The starting design is an 86-residue helical minibinder that rests its first and third helices against a BolA family transcriptional regulator.

Target sequence: MTPETVQQIIEQGLPGSHVEVQGDGSKFEAHVVSTEFAGMNTLKRHQKVYALIGEHIASGAIHALTIKAYTPDESGAQ

Starting design: GELSKEENKLVDEMVEEATEEAKEASENDDEEAKEKVKDAIKEFIRKMAARGRPKAAAEIAADFLIVLKISHPDVYERVIKMLAAQ

All structures and outcomes here are predictions, and real binding may differ. On binder helix 1, N8, V11, D12, V15 and E16 meet the target's N41, T42 and L43, while E20, K23 and S26 reach the target's strand residues K68, E29 and K27. On helix 3, F64 lies against target L43, and V67, I70 and S71 gather around target Y50. Binder S71 also makes a backbone hydrogen bond with target L65, and the neighboring H72 bonds to target T66. Every substitution is made in the binder, and each step builds on and is compared with the best design so far.

The first step, N8→L with F64→Y, comes out behind in the prediction. Leucine still touches target N41 but cannot form the asparagine's hydrogen bond, while tyrosine lies against target L43 as phenylalanine does. The lost bond is a plausible cost, though the added hydroxyl may also matter.

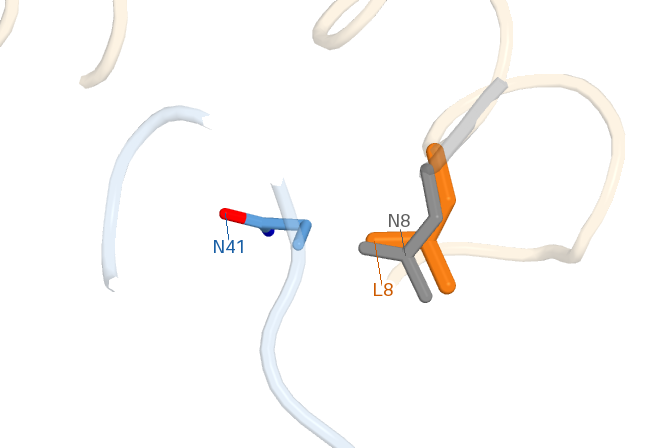
N8→L beside target N41, with the old side chain gray, the new one orange and the target's residues blue. Here and below, any dashes link polar atoms that lie close in one sampled model; the text counts only contacts that most of the models share.

With V11→Y and E16→Y, the modelled interface deteriorates sharply. The binder can no longer be placed reliably, so the new contacts are unknown. Two aromatic rings may be too bulky where valine touches target N41 and glutamate bonds to target T42.

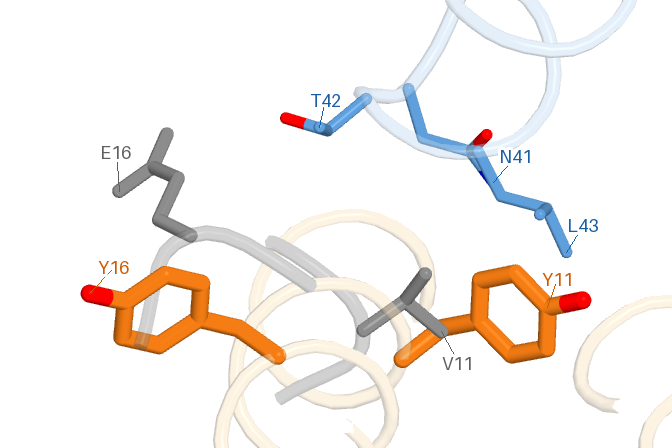
V11→Y and E16→Y with target N41, T42 and L43.

Pairing K23→N with S26→Y is computed to be unfavorable. The short, neutral asparagine gives up the salt bridge to target E29 and only grazes target T66. Tyrosine still bonds to target K27, but the backbone bond there disappears, as do the bonds to target L65 and T66, suggesting a shift along the strands.

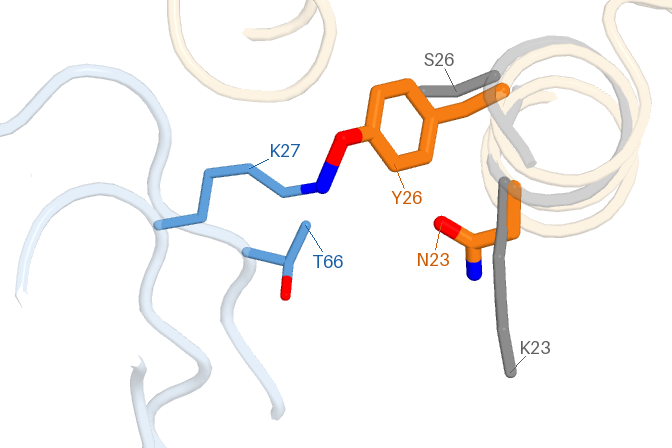
S26→Y and K23→N with target K27 and T66, the old binder superimposed on the new pose.

N8→Q with S26→W comes out far behind in the prediction. The longer glutamine hardly meets target N41, and tryptophan trades the hydrogen bonds to target K27 for packing against target K27, H63 and A64. Added surface apparently fails to make up for the lost polar contacts.

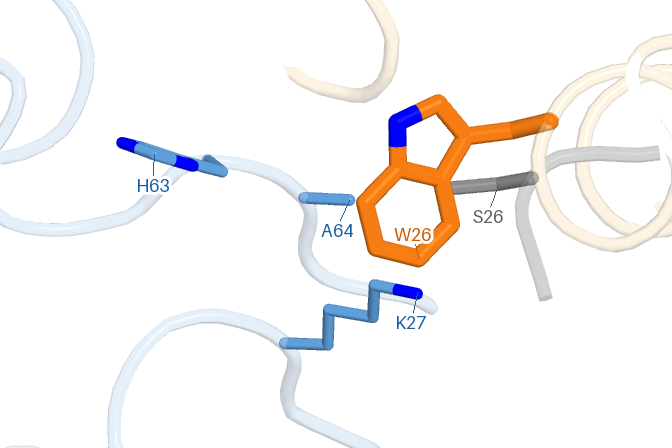
S26→W with target K27, H63 and A64.

When D12→N is combined with S26→T, the modelled interface improves, and both are carried forward. Asparagine keeps the hydrogen bonds to the backbone and side chain of target T42, perhaps at a lower cost of shedding water than charged aspartate. Threonine keeps the backbone bond to target K27 and replaces serine's other bond with packing. Either could supply the gain, which comes despite binder K23 now lying near the like charge of target K68.

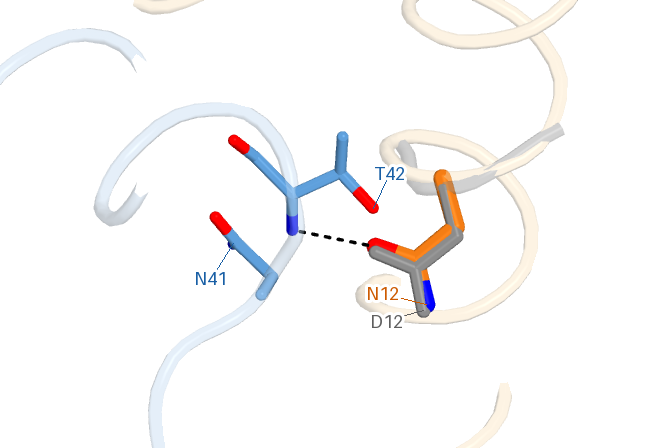
D12→N with target N41 and T42.

E27→K with D63→M is computed to be strongly unfavorable, leaving no dependable binding pose. Binder E27 has no steady target contact and D63 only brushes target L43 and Q47, so the old contacts do not explain the result.

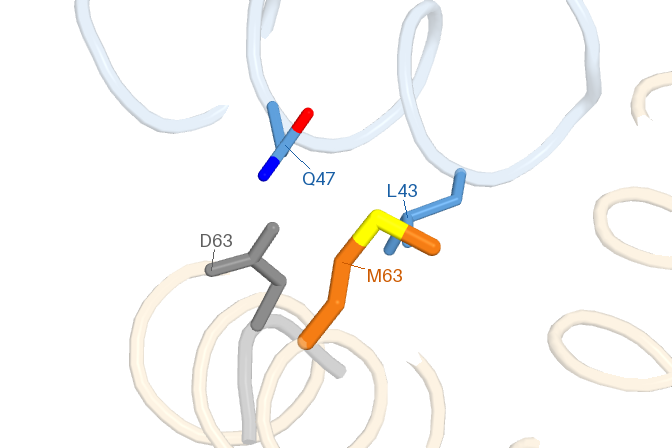
D63→M with target L43 and Q47, the variant overlaid on the earlier design's pose.

L3→A with D63→R falls far behind in the prediction, and the binder's placement is again uncertain. Binder L3 scarcely reaches target N41. Since this step and the previous one both remove D63, its charge or small size may matter more than its contacts suggest.

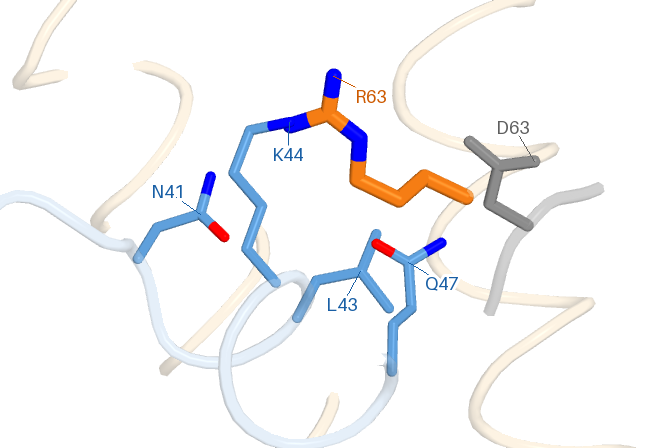
D63→R with target N41, L43, K44 and Q47, the variant overlaid on the earlier design's pose.

Under D63→I and F64→W, the modelled interface deteriorates greatly. Isoleucine gains packing against target L43 and Q47, and tryptophan stays on target L43. However, binder V15 and E16 lose their contacts with target T42, and binder T19 leaves target H46. Extra bulk on helix 3 may displace helix 1.

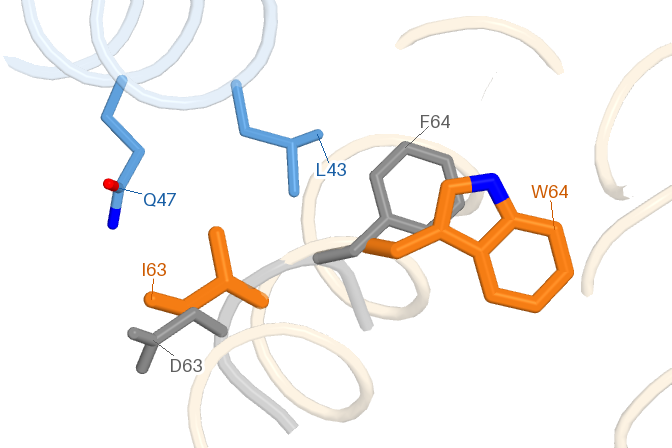
D63→I and F64→W with target L43 and Q47.

E2→N with the reversion T26→S comes out behind in the prediction. Serine regains its hydrogen bond to target K27 but loses threonine's packing, and binder K23 is no longer close to target K68. Position 2 has no steady target contact in either form, which points to threonine's methyl group as useful without proving it.

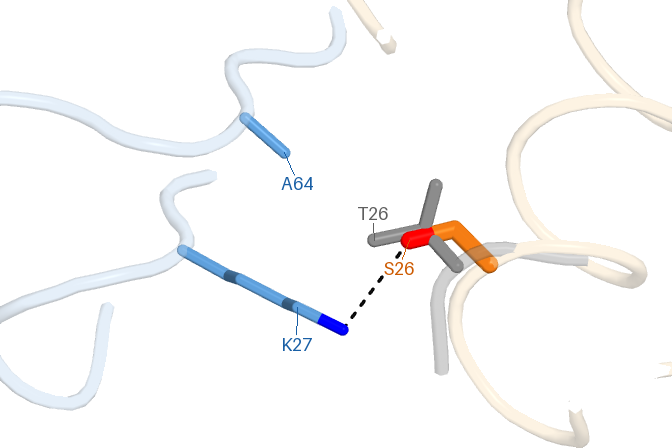
T26→S with target K27 and A64.

A58→R with S71→G comes out ahead in the prediction and becomes the best design so far. Position 58 makes no steady target contact before or after. Glycine gives up serine's packing against target Y50 but keeps the backbone bond to target L65. Binder V15 gains contact with target H46 and binder V67 with target L43, while binder I70 leaves target I57. Removing the side chain may let the helices settle more snugly, although an indirect effect of arginine remains possible.

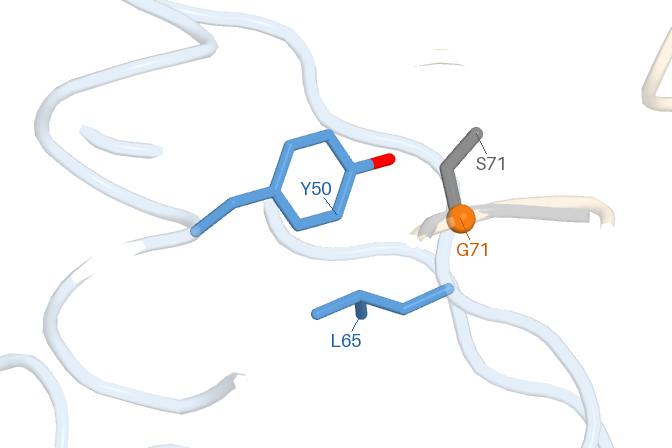
S71→G with target Y50 and L65.

The combination of N12→H and V15→I is computed to be unfavorable. Histidine bonds to target T42 but no longer to its backbone, and isoleucine touches the same residues as valine. Binder E16, T19 and K23 lose contacts with target T42, H46 and T66, respectively, as though the larger side chains lift helix 1.

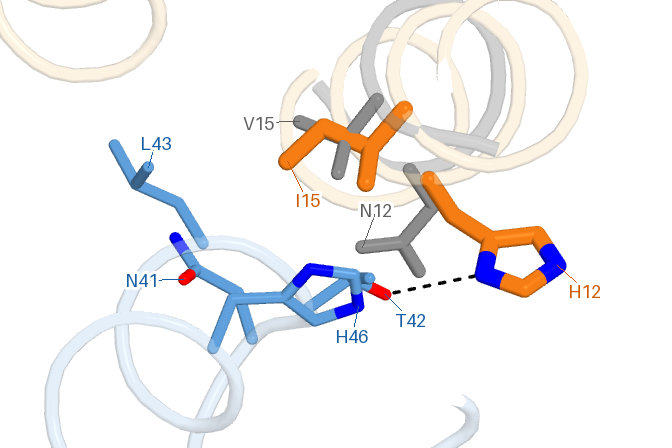
V15→I and N12→H with target N41, T42, L43 and H46.

V75→A with K81→A leaves the prediction essentially unchanged and is not kept. Both positions lie on helix 4 and lack steady target contacts in either form, which fits the outcome, although binder V15 loses touch with target H46.

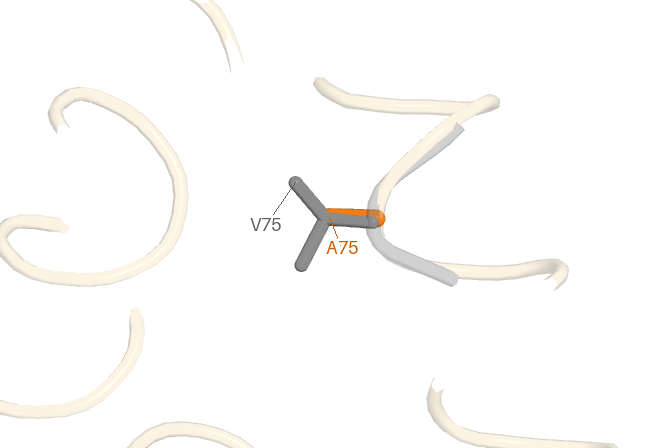
V75→A, with no target residue near enough to be drawn.

With the reversions N12→D and G71→S, the modelled interface deteriorates. The hydrogen bonds to target T42 and L65 persist and serine again touches target Y50, but binder V67 loses target L43. This supports a preference for neutral asparagine, for glycine or for both, without separating them.

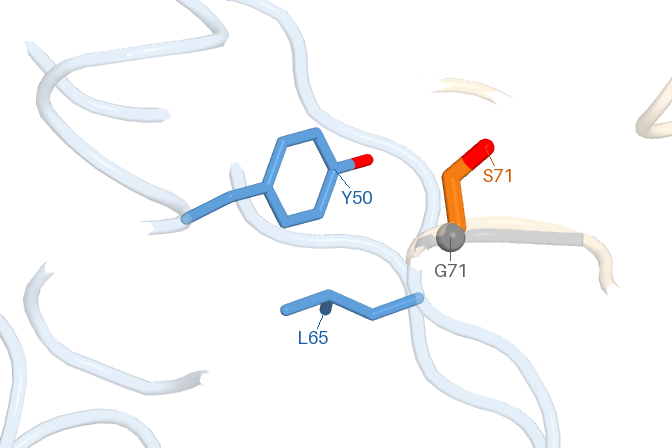
G71→S with target Y50 and L65.

V67→Y with P73→E is computed to be highly unfavorable. Valine touches target L43, Q47 and Y50, whereas tyrosine keeps only the latter two and may be too large for the space. Glutamate loses proline's faint contact with target H63, and removing the rigid proline may also loosen the start of helix 4.

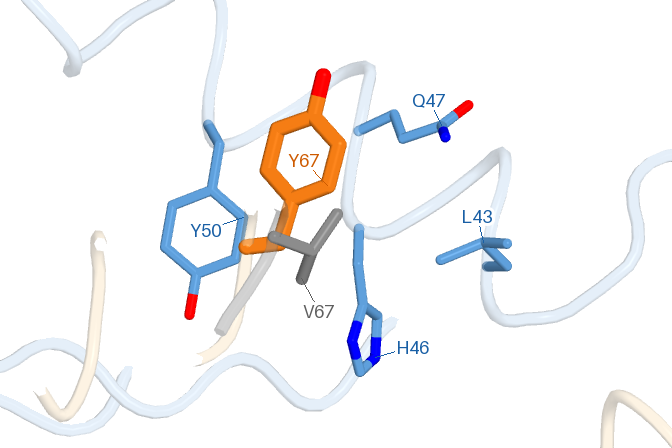
V67→Y with target L43, H46, Q47 and Y50.

N8→I and V67→L put the design far behind in the prediction, with no trustworthy pose. Isoleucine's side chain cannot hydrogen-bond to target N41, and leucine, though hydrophobic like valine, may have the wrong shape for the site formed by target L43, Q47 and Y50.

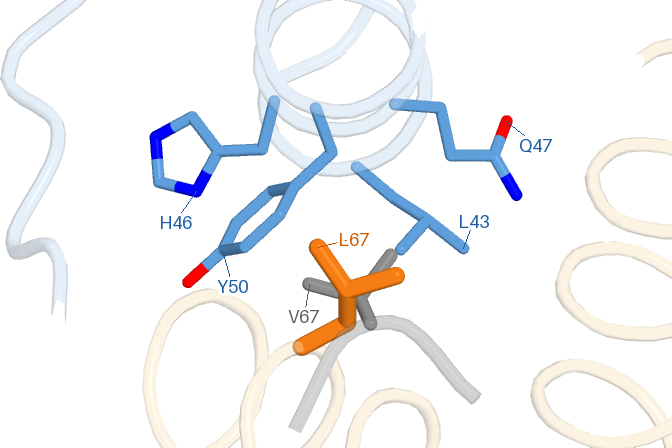
V67→L with target L43, H46, Q47 and Y50.

After I70→L and G71→V, the modelled interface deteriorates severely, and the binder has no well-defined placement. A branched side chain at 71 could obstruct the backbone's approach to target L65, while leucine may fit target Y50 less well than isoleucine.

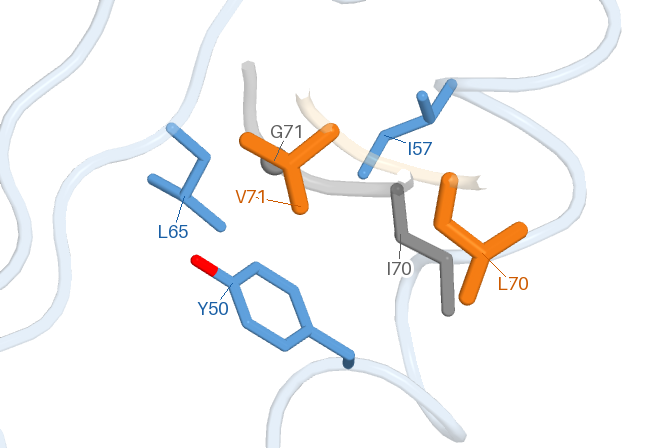
G71→V and I70→L with target Y50, I57 and L65.

T19→N with G71→Y comes out far behind in the prediction. Asparagine exchanges packing against target H46 for a hydrogen bond. Tyrosine keeps the backbone bond to target L65, bonds to the backbone of target H46 and Y50, and reaches target I53, I57 and I67. Yet binder V15, V67 and H72 lose packing against target H46, Y50 and T66, respectively, so the ring may gain its contacts at the expense of the surrounding fit.

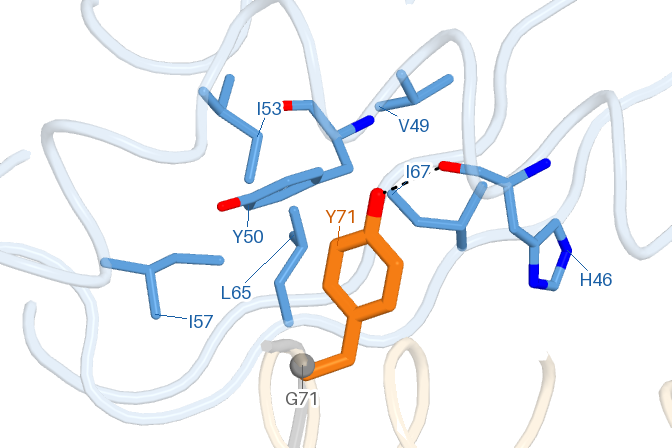
G71→Y with target H46, V49, Y50, I53, I57, L65 and I67.

L3→V with E16→S is computed to be unfavorable. Valine loses a marginal contact with target N41, and serine appears too short to keep glutamate's hydrogen bond to target T42. Binder H72 also loses its packing against target T66.

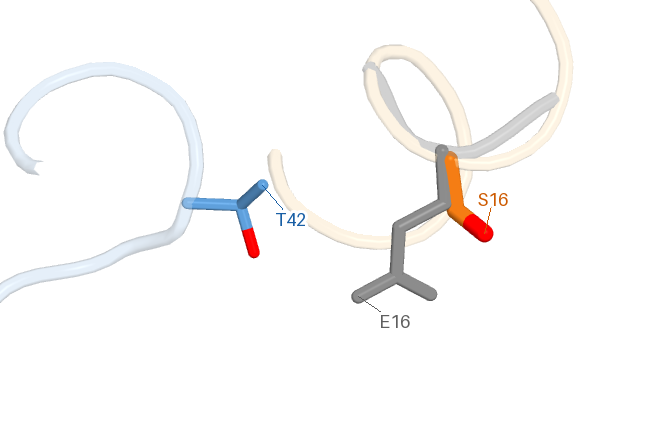
E16→S with target T42.

The best design overall carries D12→N, S26→T, A58→R and S71→G. It comes out far ahead of the start in the prediction, with a confidently modelled interface.

Final design: GELSKEENKLVNEMVEEATEEAKEATENDDEEAKEKVKDAIKEFIRKMAARGRPKAAREIAADFLIVLKIGHPDVYERVIKMLAAQ

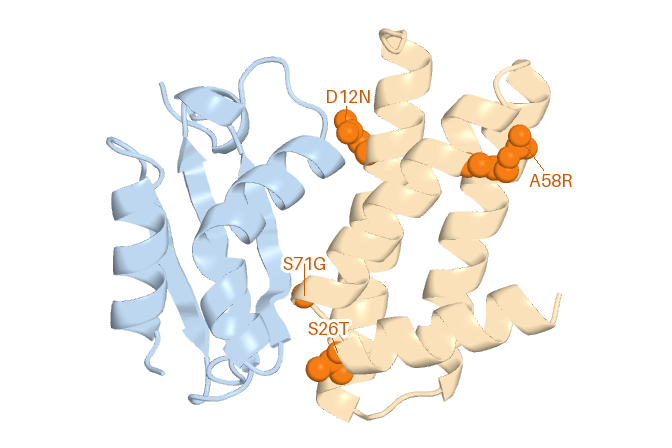
The whole final complex, with the target pale blue, the binder pale orange and the side chains that differ from the start as orange spheres.

Because the substitutions come in pairs, preferences at single positions are inferences. On binder helix 1, the predictions favor hydrogen-bonding side chains facing target N41 and T42: asparagine at 8 and 12, and glutamate at 16. They favor compact residues at 11, 15 and 19, a lysine at 23 to pair with target E29, and threonine at 26 against target K27. On helix 3, they favor keeping D63 and covering target L43 and Y50 with the hydrophobic F64, V67 and I70, followed by glycine at 71, where the backbone meets target L65. They disfavor trading hydrogen bonds for hydrophobic surface and enlarging side chains that already fit, especially to bulky aromatics, even when the larger residue touches more of the target.